# Side-chain changes in an antibody Fv against a four-helix bundle protein

Target, a four-helix bundle protein from Labilithrix luteola: MLIKELAPIAEAIGRHDADLARQLRRAMSSVPLNVSEGAAQRGARRNSHYSIALGSAREALSALRTAAAWGYVPEPSADIIDRFDKVTATLYVIAQR

Starting Fv: VH: EVQLQQSGPELVKPGASVKMSCKASGYTSSKDQVNWVKQSHGKSLEWIGRILLRNLKVFYNQKFKGKATLTVDKSSRTAHMELRSLTSADSALYFCVRNSESSPDLKEYWGQGTTVTVSS VL: DILLTQSPAILSVSPGERVSFSCRASQSVTDYLHWYQQRTNGSPRLVIKYASKLASGIPSRFSGSGSGTDFTLSINSVESEDIADYYCQQNLAPPYTFGGGTKLEIK

The predicted pose of the binder on its target:
């Protein structure tokens, strides 16, 4: 859901900085993949995957803010930031179990 | 609070160039950006490009690349747009738009517009 | 380019009626969709930002809704001062684009 909505932003970034766009896309894809992998695991492996998902979500938001600082895209909207905050808060709690 | 004053109307011949200005008064920030918008026949609005005051980087609509050149004179708080190789298709009303920072209350100020008429 | 399609081209209503303006994007713009009012001989004025947020100085009878591709501007009780052209605009991805506009008339 969030990945699909951010695709136009990643494309816009890519017109100016292909590496930053790739970083954003990779980080966004990593979130659901690691959540899915963590759901299939137990113990330390489970927590490791959820921790990777959390770090990836934080990395994606950082890439967006970096792109905005360079002027490639507008600053992330309050809604986009809130959605990232909710994802990271959920992953933080899950990763600590 | 910002006010934008644009330069007066231009009547020009085909093939010529025109440079219009957009002067800011009131409280402004180096984090602002200036956008330019073309309005044809009082209807169709087209984004031309934007210039960031922080680093003077310019982002053009590809349609206007080579047609428009955006600059800023920070000392006079004046943004400029030059249009070159004018044709009748360039006859329009041109607005400058200043966005006052990326705050939660994103504020936006529009100039009154500069009319360009290309006569043959 | 992200195409914005506004409908209808003209809205003709009586004072006090509720009106709605439609804007559809050719691909998702998230909430990066803004609404402008332009009165005759005036400059465009921002009325709704980020799909649903009322711009500074705009009367509360204006509201916006939608996200992604389908957006609506509403005026819950039209006043004569609301006669204008209304445009949607996206700034998610360059080139930033405007819709073709909807003219509001009073009967």
């Amino acid at each position: 859901m969030l990945i699909k909505e951010l695709a136009p932003i990643a494309e816009a970034i890519g017109r100016h900085d292909a590496d930053l766009a790739r970083q954003l896309r990779r980080a966004m894809s990593s979130v659901p993949l690691n959540v899915s992998e963590g759901a299939a695991q137990r113990g330390a492996r489970r927590n490791s995957h959820y921790s990777i998902a959390l770090g990836s979500a934080r990395e994606a938001l950082s890439a967006l803010r970096t792109a905005a600082a360079w002027g490639y895209v507008p600053e992330p909207s309050a809604d986009i930031i809130d959605r990232f905050d909710k994802v990271t808060a959920t992953l933080y709690v899950i990763a600590q179990r | 609070e910002v006010q934008l004053q644009q330069s007066g109307p231009e009547l020009v011949k085909p093939g010529a160039s025109v440079k219009m200005s957009c002067k800011a008064s009131g409280y402004t920030s180096s984090k602002d950006q200036v956008n330019w918008v073309k309005q044809s026949h009082g209807k169709s609005l087209e984004w031309i490009g934007r210039i960031l005051l922080r680093n003077l980087k310019v982002f053009y609509n590809q349609k206007f690349k080579g047609k428009a050149t955006l600059t800023v004179d920070k000392s006079s708080r004046t943004a400029h747009m030059e249009l070159r190789s004018l044709t009748s298709a360039d006859s329009a009303l041109y607005f400058c738009v200043r966005n006052s920072e990326s705050s939660p209350d994103l504020k936006e100020y529009w100039g009154q517009g500069t009319t360009v008429t290309v006569s043959s | 380019d992200i195409l914005l399609t506004q409908s209808p081209a003209i809205l003709s209503v009586s004072p006090g009626e509720r009106v709605s303006f439609s804007c559809r994007a050719s691909q998702s713009v998230t909430d990066y969709l803004h609404w402008y009012q332009q009165r005759t001989n005036g400059s465009p004025r921002l009325v709704i930002k980020y799909a649903s947020k009322l711009a500074s100085g705009i009367p509360s009878r204006f509201s916006g809704s939608g996200s992604g591709t389908d957006f609506t501007l509403s005026i819950n009780s039209v006043e004569s001062e609301d006669i204008a052209d209304y445009y949607c605009q996206q700034n998610l991805a360059p080139p930033y684009t405007f819709g073709g506009g909807t003219k509001l008339e009073i009967k």

The site comprised a helical stretch of the target from Glu5 to His16 and the region from Ala69 to Ile80, including the Gly71–Ser77 loop. Initially, VH bound mainly around target Gly71, while VL covered Pro8, Ile9 and the Pro74–Ser77 segment. Residues are numbered sequentially along each chain, and those without a VH or VL label belong to the target.

All structures and outcomes came from structure prediction, and none was measured in the laboratory. Each step was made on, and compared with, the best design so far.

## Step 1: VH Glu101→Gln

Predicted affinity rose with VH Glu101→Gln, and the change was kept. The glutamate in CDR-H3 had no stable target contact, whereas glutamine hydrogen-bonded to the Ala68 backbone. Its amide can donate a hydrogen bond, unlike a carboxylate, which may explain the gain.

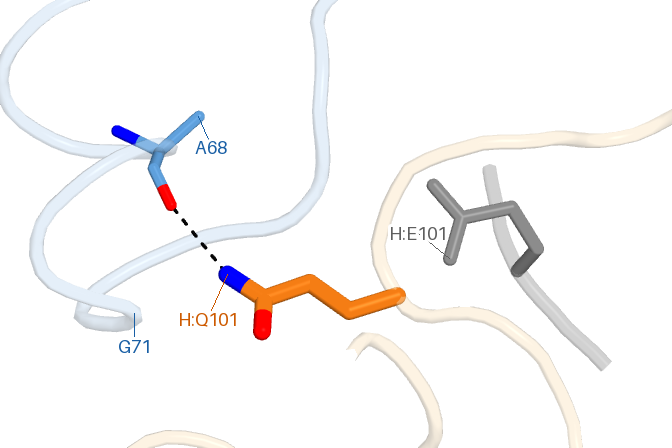
VH Glu101→Gln near Ala68 and Gly71, with the old binder laid onto the new pose (old side chain gray, new orange, target blue). Each close-up shows one of several predicted models, with close polar atoms joined by dashes; the text follows the consensus of the predictions, so the two can differ.

## Step 2: VL Tyr50→Phe and VL Ala93→Ser

VL Tyr50→Phe with VL Ala93→Ser came out behind in the prediction. Phenylalanine still rested against Ser77, and serine traded alanine's contact with Pro8 for a hydrogen bond to Arg15. Packing against Ala12, Tyr72 and Ile80 was lost elsewhere. Neither change could be blamed individually.

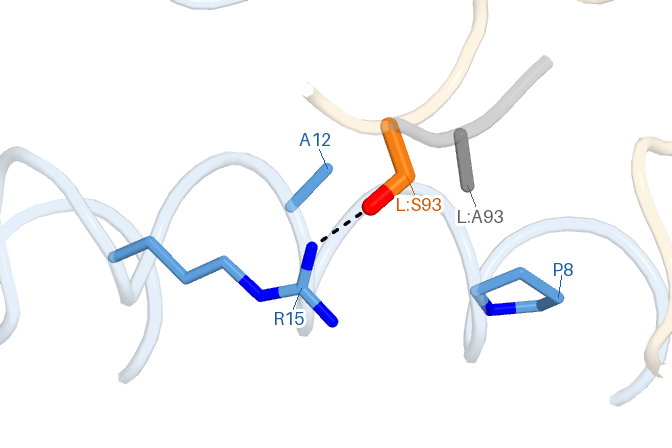
VL Ala93→Ser with Pro8, Ala12 and Arg15.

## Step 3: VH Leu52→Gly and VL Tyr96→His

Combining VH Leu52→Gly and VL Tyr96→His lowered predicted affinity sharply. The leucine had only grazed Trp70 and Gly71, and the tyrosine Pro74, yet the variant could not be placed reliably. One or both may have supported the binding loops.

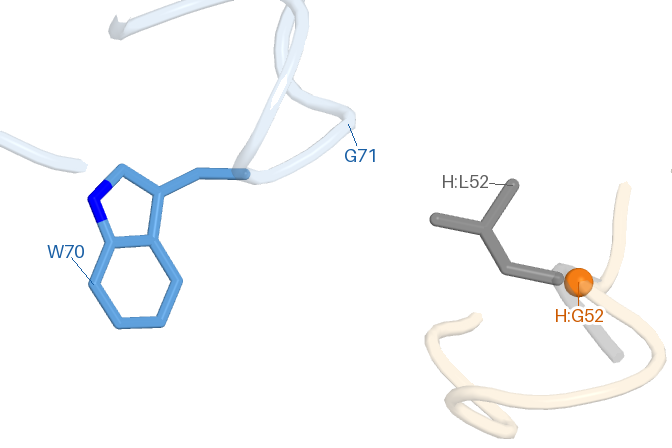
VH Leu52→Gly near Trp70 and Gly71, with the variant laid onto the earlier design's pose.

## Step 4: VL Ala93→Asp

VL Ala93→Asp fell far behind in the prediction. Alanine had lain against Pro8, but aspartate gave no dependable binding pose. The contacts did not explain this, since nearby Arg15 might have suited an acid.

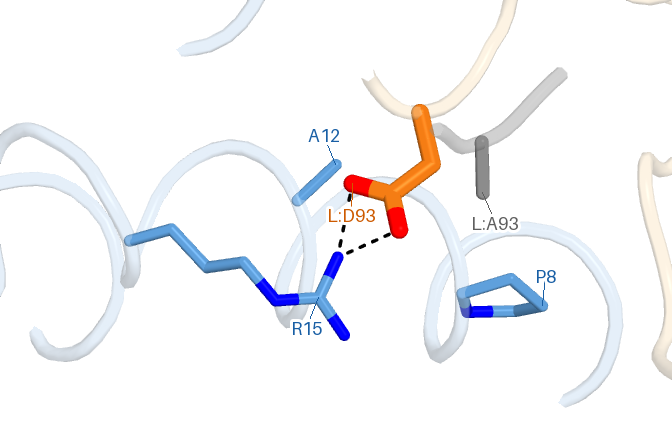
VL Ala93→Asp with Pro8, Ala12 and Arg15.

## Step 5: VL Tyr50→Ser

Predicted affinity dropped steeply after VL Tyr50→Ser. The CDR-L2 tyrosine had covered Ser77, and without it the pose became uncertain. Serine was probably too small to replace the ring's surface.

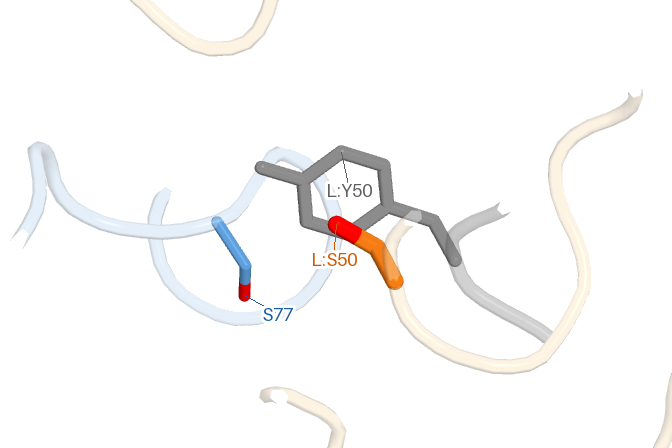
VL Tyr50→Ser beside Ser77.

## Step 6: VH Phe59→Glu

VH Phe59→Glu left predicted affinity about level and was not kept. Phenylalanine had contacted His16, Gly71 and Tyr72. Glutamate merely brushed Arg15, His16 and Tyr72, while VH Leu52 settled against Gly71. The ring thus appeared dispensable.

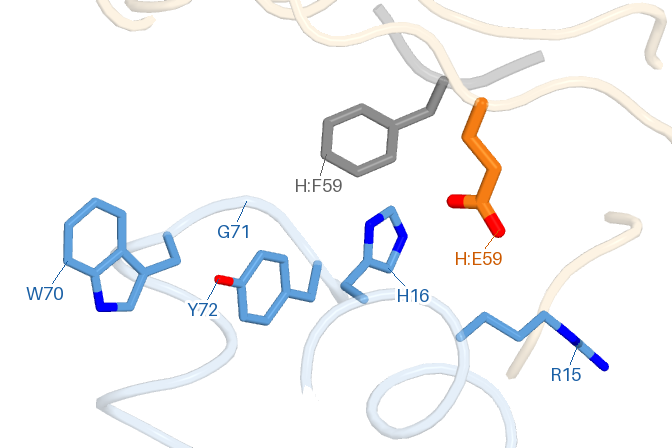
VH Phe59→Glu with Arg15, His16, Trp70, Gly71 and Tyr72.

## Step 7: VH Ser100→Leu and VL Pro94→Leu

VH Ser100→Leu together with VL Pro94→Leu came out ahead in the prediction, and both were carried forward. Neither residue at VH 100 held a steady target contact. VL Leu94 kept proline's backbone hydrogen bond to Arg15 but not its packing with Ala12.

Elsewhere, VH Ser102 gained a backbone-to-backbone hydrogen bond with Glu75, and VH Arg54 gained a bond to the Ala68 backbone and packing with Ala69. Contacts with His16, Tyr72 and Ile80 were lost. The benefit may have been indirect and could not be assigned to either leucine.

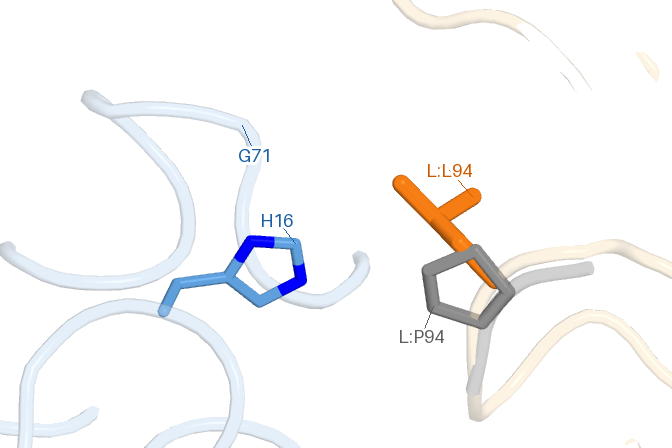
VL Pro94→Leu near His16 and Gly71, with the old binder laid onto the new pose.

## Step 8: VL Tyr50→Met

With VL Tyr50→Met, predicted affinity fell. Methionine hardly reached Ser77, and VH Pro104, VL Asp31 and VL Tyr32 also lost contacts with that residue. A flat, rigid ring seemed to organize this cluster better than a flexible chain.

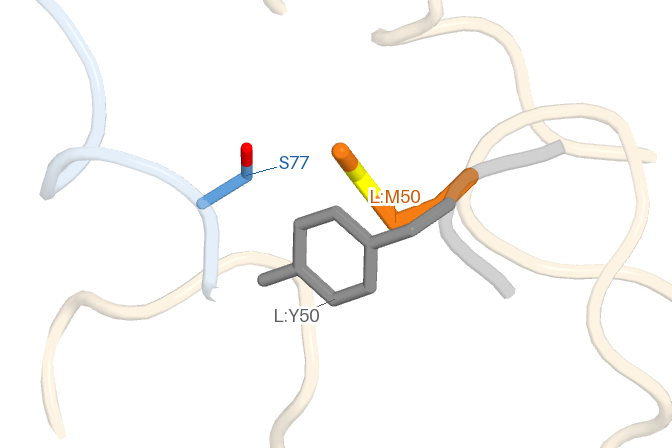
VL Tyr50→Met beside Ser77.

## Step 9: VH Phe59→Pro

The prediction put VH Phe59→Pro far behind. Contact with Gly71 disappeared, as did the hold of VH Arg54 on Ala68 and Ala69. Because glutamate had been tolerated here, proline's constrained backbone was a likelier cause than loss of the aromatic ring.

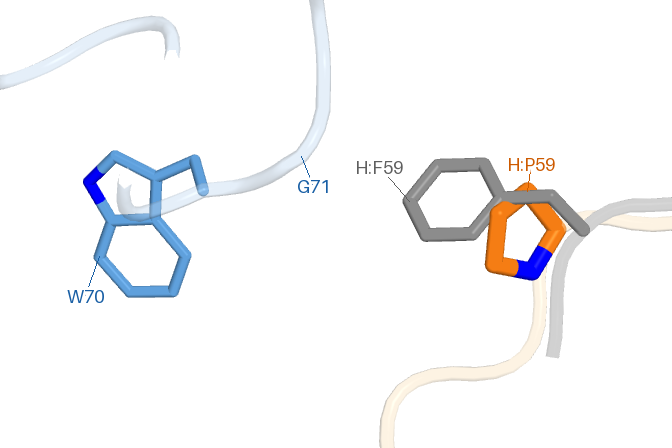
VH Phe59→Pro near Trp70 and Gly71.

## Step 10: VL Asn91→Leu

VL Asn91→Leu caused a large fall in predicted affinity. Both side chains only skimmed Pro74, but VH Ser102 and VH Ser103 lost their contacts with Glu75, and VH Arg54 its bond to Ala68. The polar asparagine may have helped position neighboring CDR-H3.

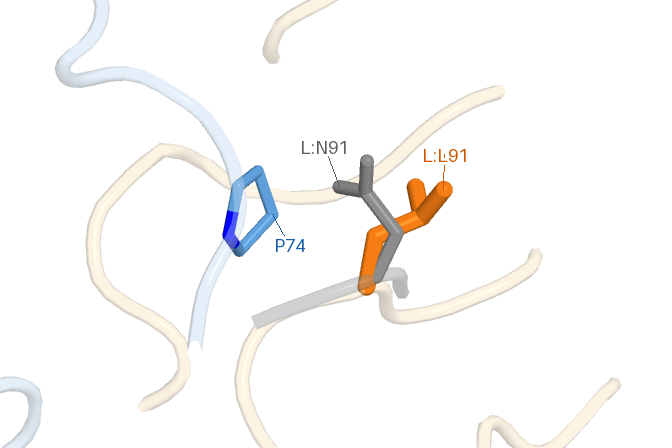
VL Asn91→Leu beside Pro74.

## Step 11: VL Asp31→Asn and VL Asn91→Val

The pair VL Asp31→Asn and VL Asn91→Val finished far behind in the prediction, without a trustworthy pose. The aspartate had hydrogen-bonded to Ser77 while lying near the like-charged Asp79. Any benefit from neutralizing it could have been masked by another hydrophobic replacement of VL Asn91, next to Pro74.

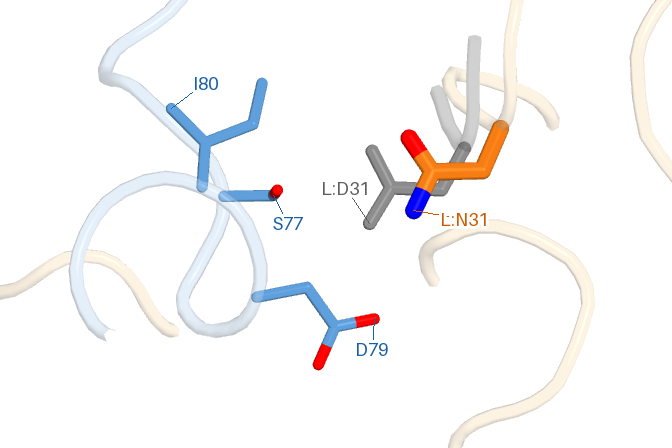
VL Asp31→Asn with Ser77, Asp79 and Ile80.

## Step 12: VH Ser103→Pro and VH Pro104→Phe

Predicted affinity declined with VH Ser103→Pro and VH Pro104→Phe. The new proline kept contact with Glu75, reached Ile81 and formed a backbone hydrogen bond with Ala78. Phenylalanine met Ile81 instead of Ser77. These additions apparently did not offset losing the VH Ser102 bond to Glu75 and VH Arg54 contacts with Ala68 and Ala69.

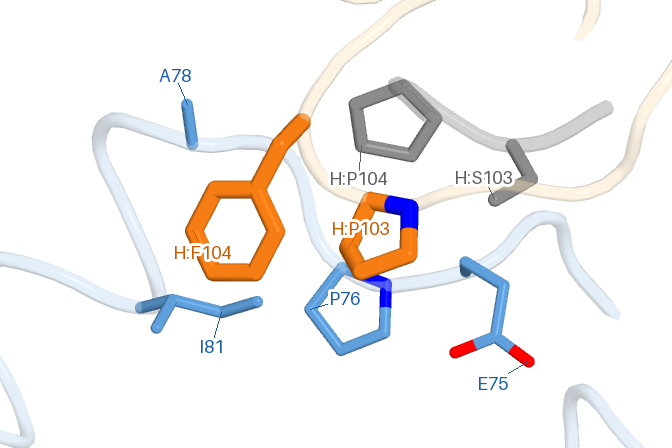
VH Ser103→Pro and VH Pro104→Phe with Glu75, Pro76, Ala78 and Ile81, the old binder laid onto the new pose.

## Step 13: VL Tyr32→Asn

After VL Tyr32→Asn, predicted affinity was much lower. Tyrosine had nestled against Pro74, Ser77 and Ile80 and hydrogen-bonded to the Glu75 and Ser77 backbones. Asparagine retained only a faint contact with Pro74, probably lacking both the reach and the surface. New VH packing with His16 and Gly71 did not compensate.

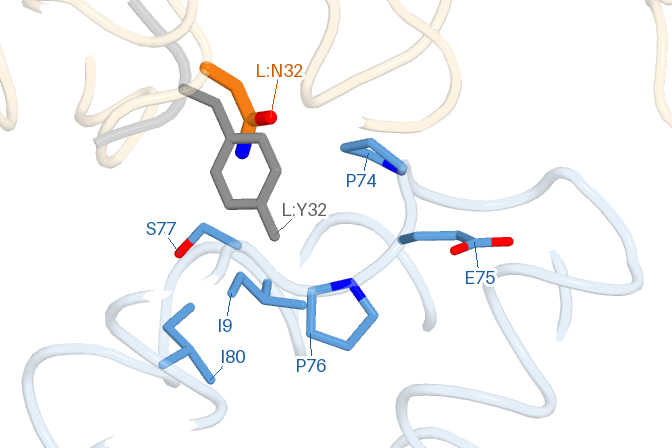
VL Tyr32→Asn with Ile9, Pro74, Glu75, Pro76, Ser77 and Ile80.

## Step 14: VL Thr30→Ile

VL Thr30→Ile raised predicted affinity and was retained. Both residues lay against Pro8 and Ile9, but the larger, nonpolar isoleucine presumably matched this hydrophobic patch better. VH Arg54 lost its bond to Ala68, suggesting that bond was not essential.

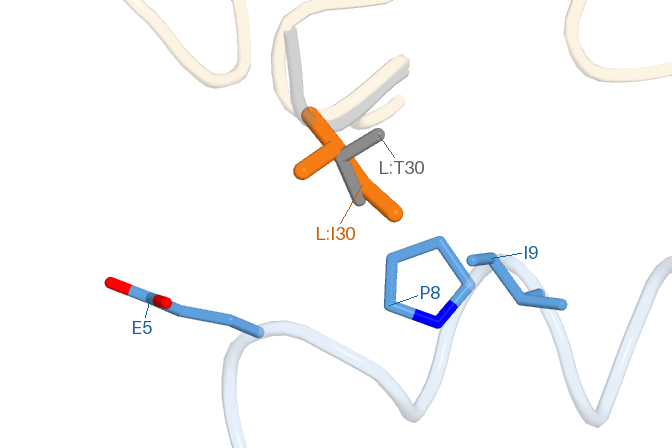
VL Thr30→Ile with Glu5, Pro8 and Ile9.

## Step 15: VL Ala93→Asp and VL Tyr96→Leu

VL Ala93→Asp with VL Tyr96→Leu came out about even in the prediction and was not adopted. Alanine had made only glancing contact with Ala12 and Arg15, whereas aspartate pressed against Ala12 and formed a salt bridge with Arg15. Neither residue at VL 96 engaged the target steadily. VH Pro104 lost contact with Ser77, and VL Ser28 with Pro8. The contrast with step 4 suggested that aspartate's effect depended on the surrounding sequence.

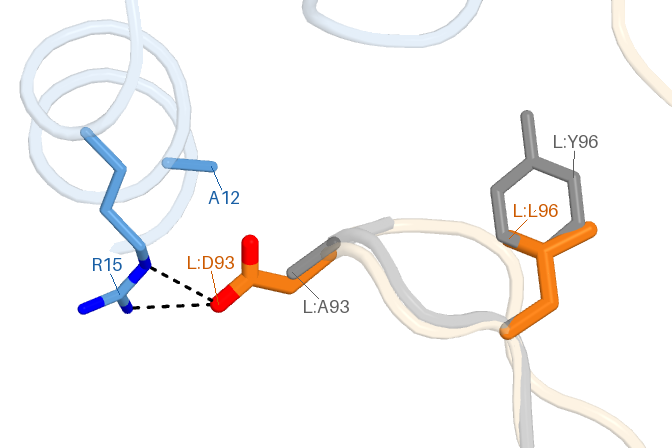
VL Ala93→Asp and VL Tyr96→Leu with Ala12 and Arg15.

## Step 16: VL Asn91→Leu

VL Asn91→Leu, now alongside VL Ile30, landed far behind in the prediction. Contact with Pro74 remained marginal. VH Pro104 gained packing with Ala78, but the bond between VH Ser102 and Glu75 again disappeared, consistent with an indirect effect on CDR-H3.

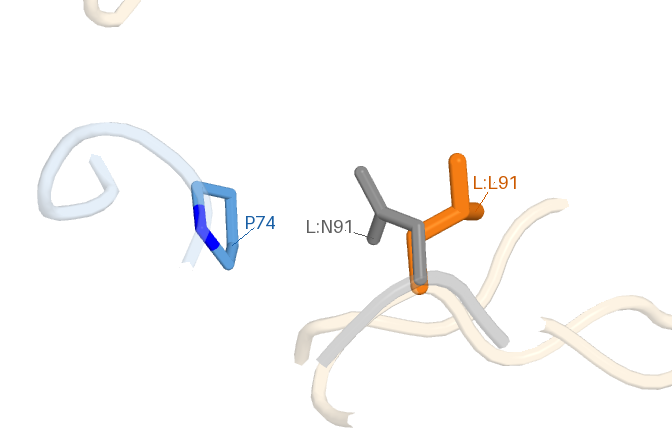
VL Asn91→Leu beside Pro74.

## The resulting design

The best design overall carried VH Ser100→Leu, VH Glu101→Gln, VL Thr30→Ile and VL Pro94→Leu. It came out far ahead of the start in the prediction, with a confidently modelled interface, although only VL Ile30 among the changed residues featured in its main contacts.

Final Fv: VH: EVQLQQSGPELVKPGASVKMSCKASGYTSSKDQVNWVKQSHGKSLEWIGRILLRNLKVFYNQKFKGKATLTVDKSSRTAHMELRSLTSADSALYFCVRNLQSSPDLKEYWGQGTTVTVSS VL: DILLTQSPAILSVSPGERVSFSCRASQSVIDYLHWYQQRTNGSPRLVIKYASKLASGIPSRFSGSGSGTDFTLSINSVESEDIADYYCQQNLALPYTFGGGTKLEIK

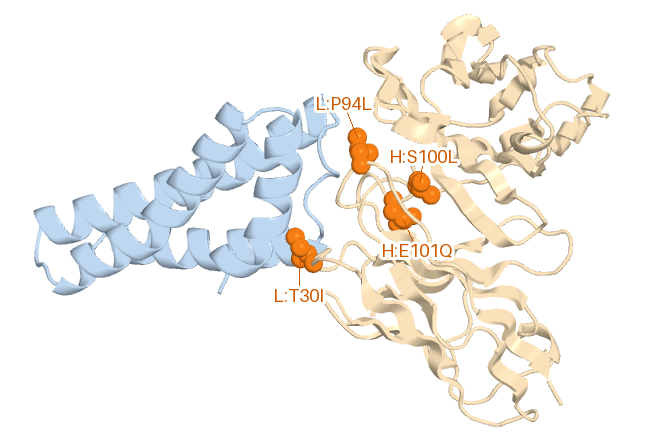
The whole final complex, with the target pale blue, the binder pale orange and side chains that differ from the start as orange spheres.

## What the target wants from a binder

The predictions favor tyrosines around the Pro74–Ser77 segment: VL Tyr32 for packing and backbone hydrogen bonds, and VL Tyr50 for covering Ser77. VL Asp31 and VH Pro104 also met Ser77, while VL Lys53 formed a salt bridge with Asp79. The Pro8–Ile9 patch favors nonpolar side chains, supplied by VL Ile30 and VL Leu92.

On the VH side, the preferred arrangement has VH Arg50 bonded to the Gly71 backbone and VH Ser102 to the Glu75 backbone. Glutamine is favored over glutamate at VH 101, and the leucines at VH 100 and VL 94 are supported only as a pair.

The predictions argue against smaller or more flexible replacements for either tyrosine, proline at VH 59 and hydrophobic substitutes for VL Asn91. New contacts with Arg15 or Ile81 brought no net predicted gain in variants that lost contacts elsewhere.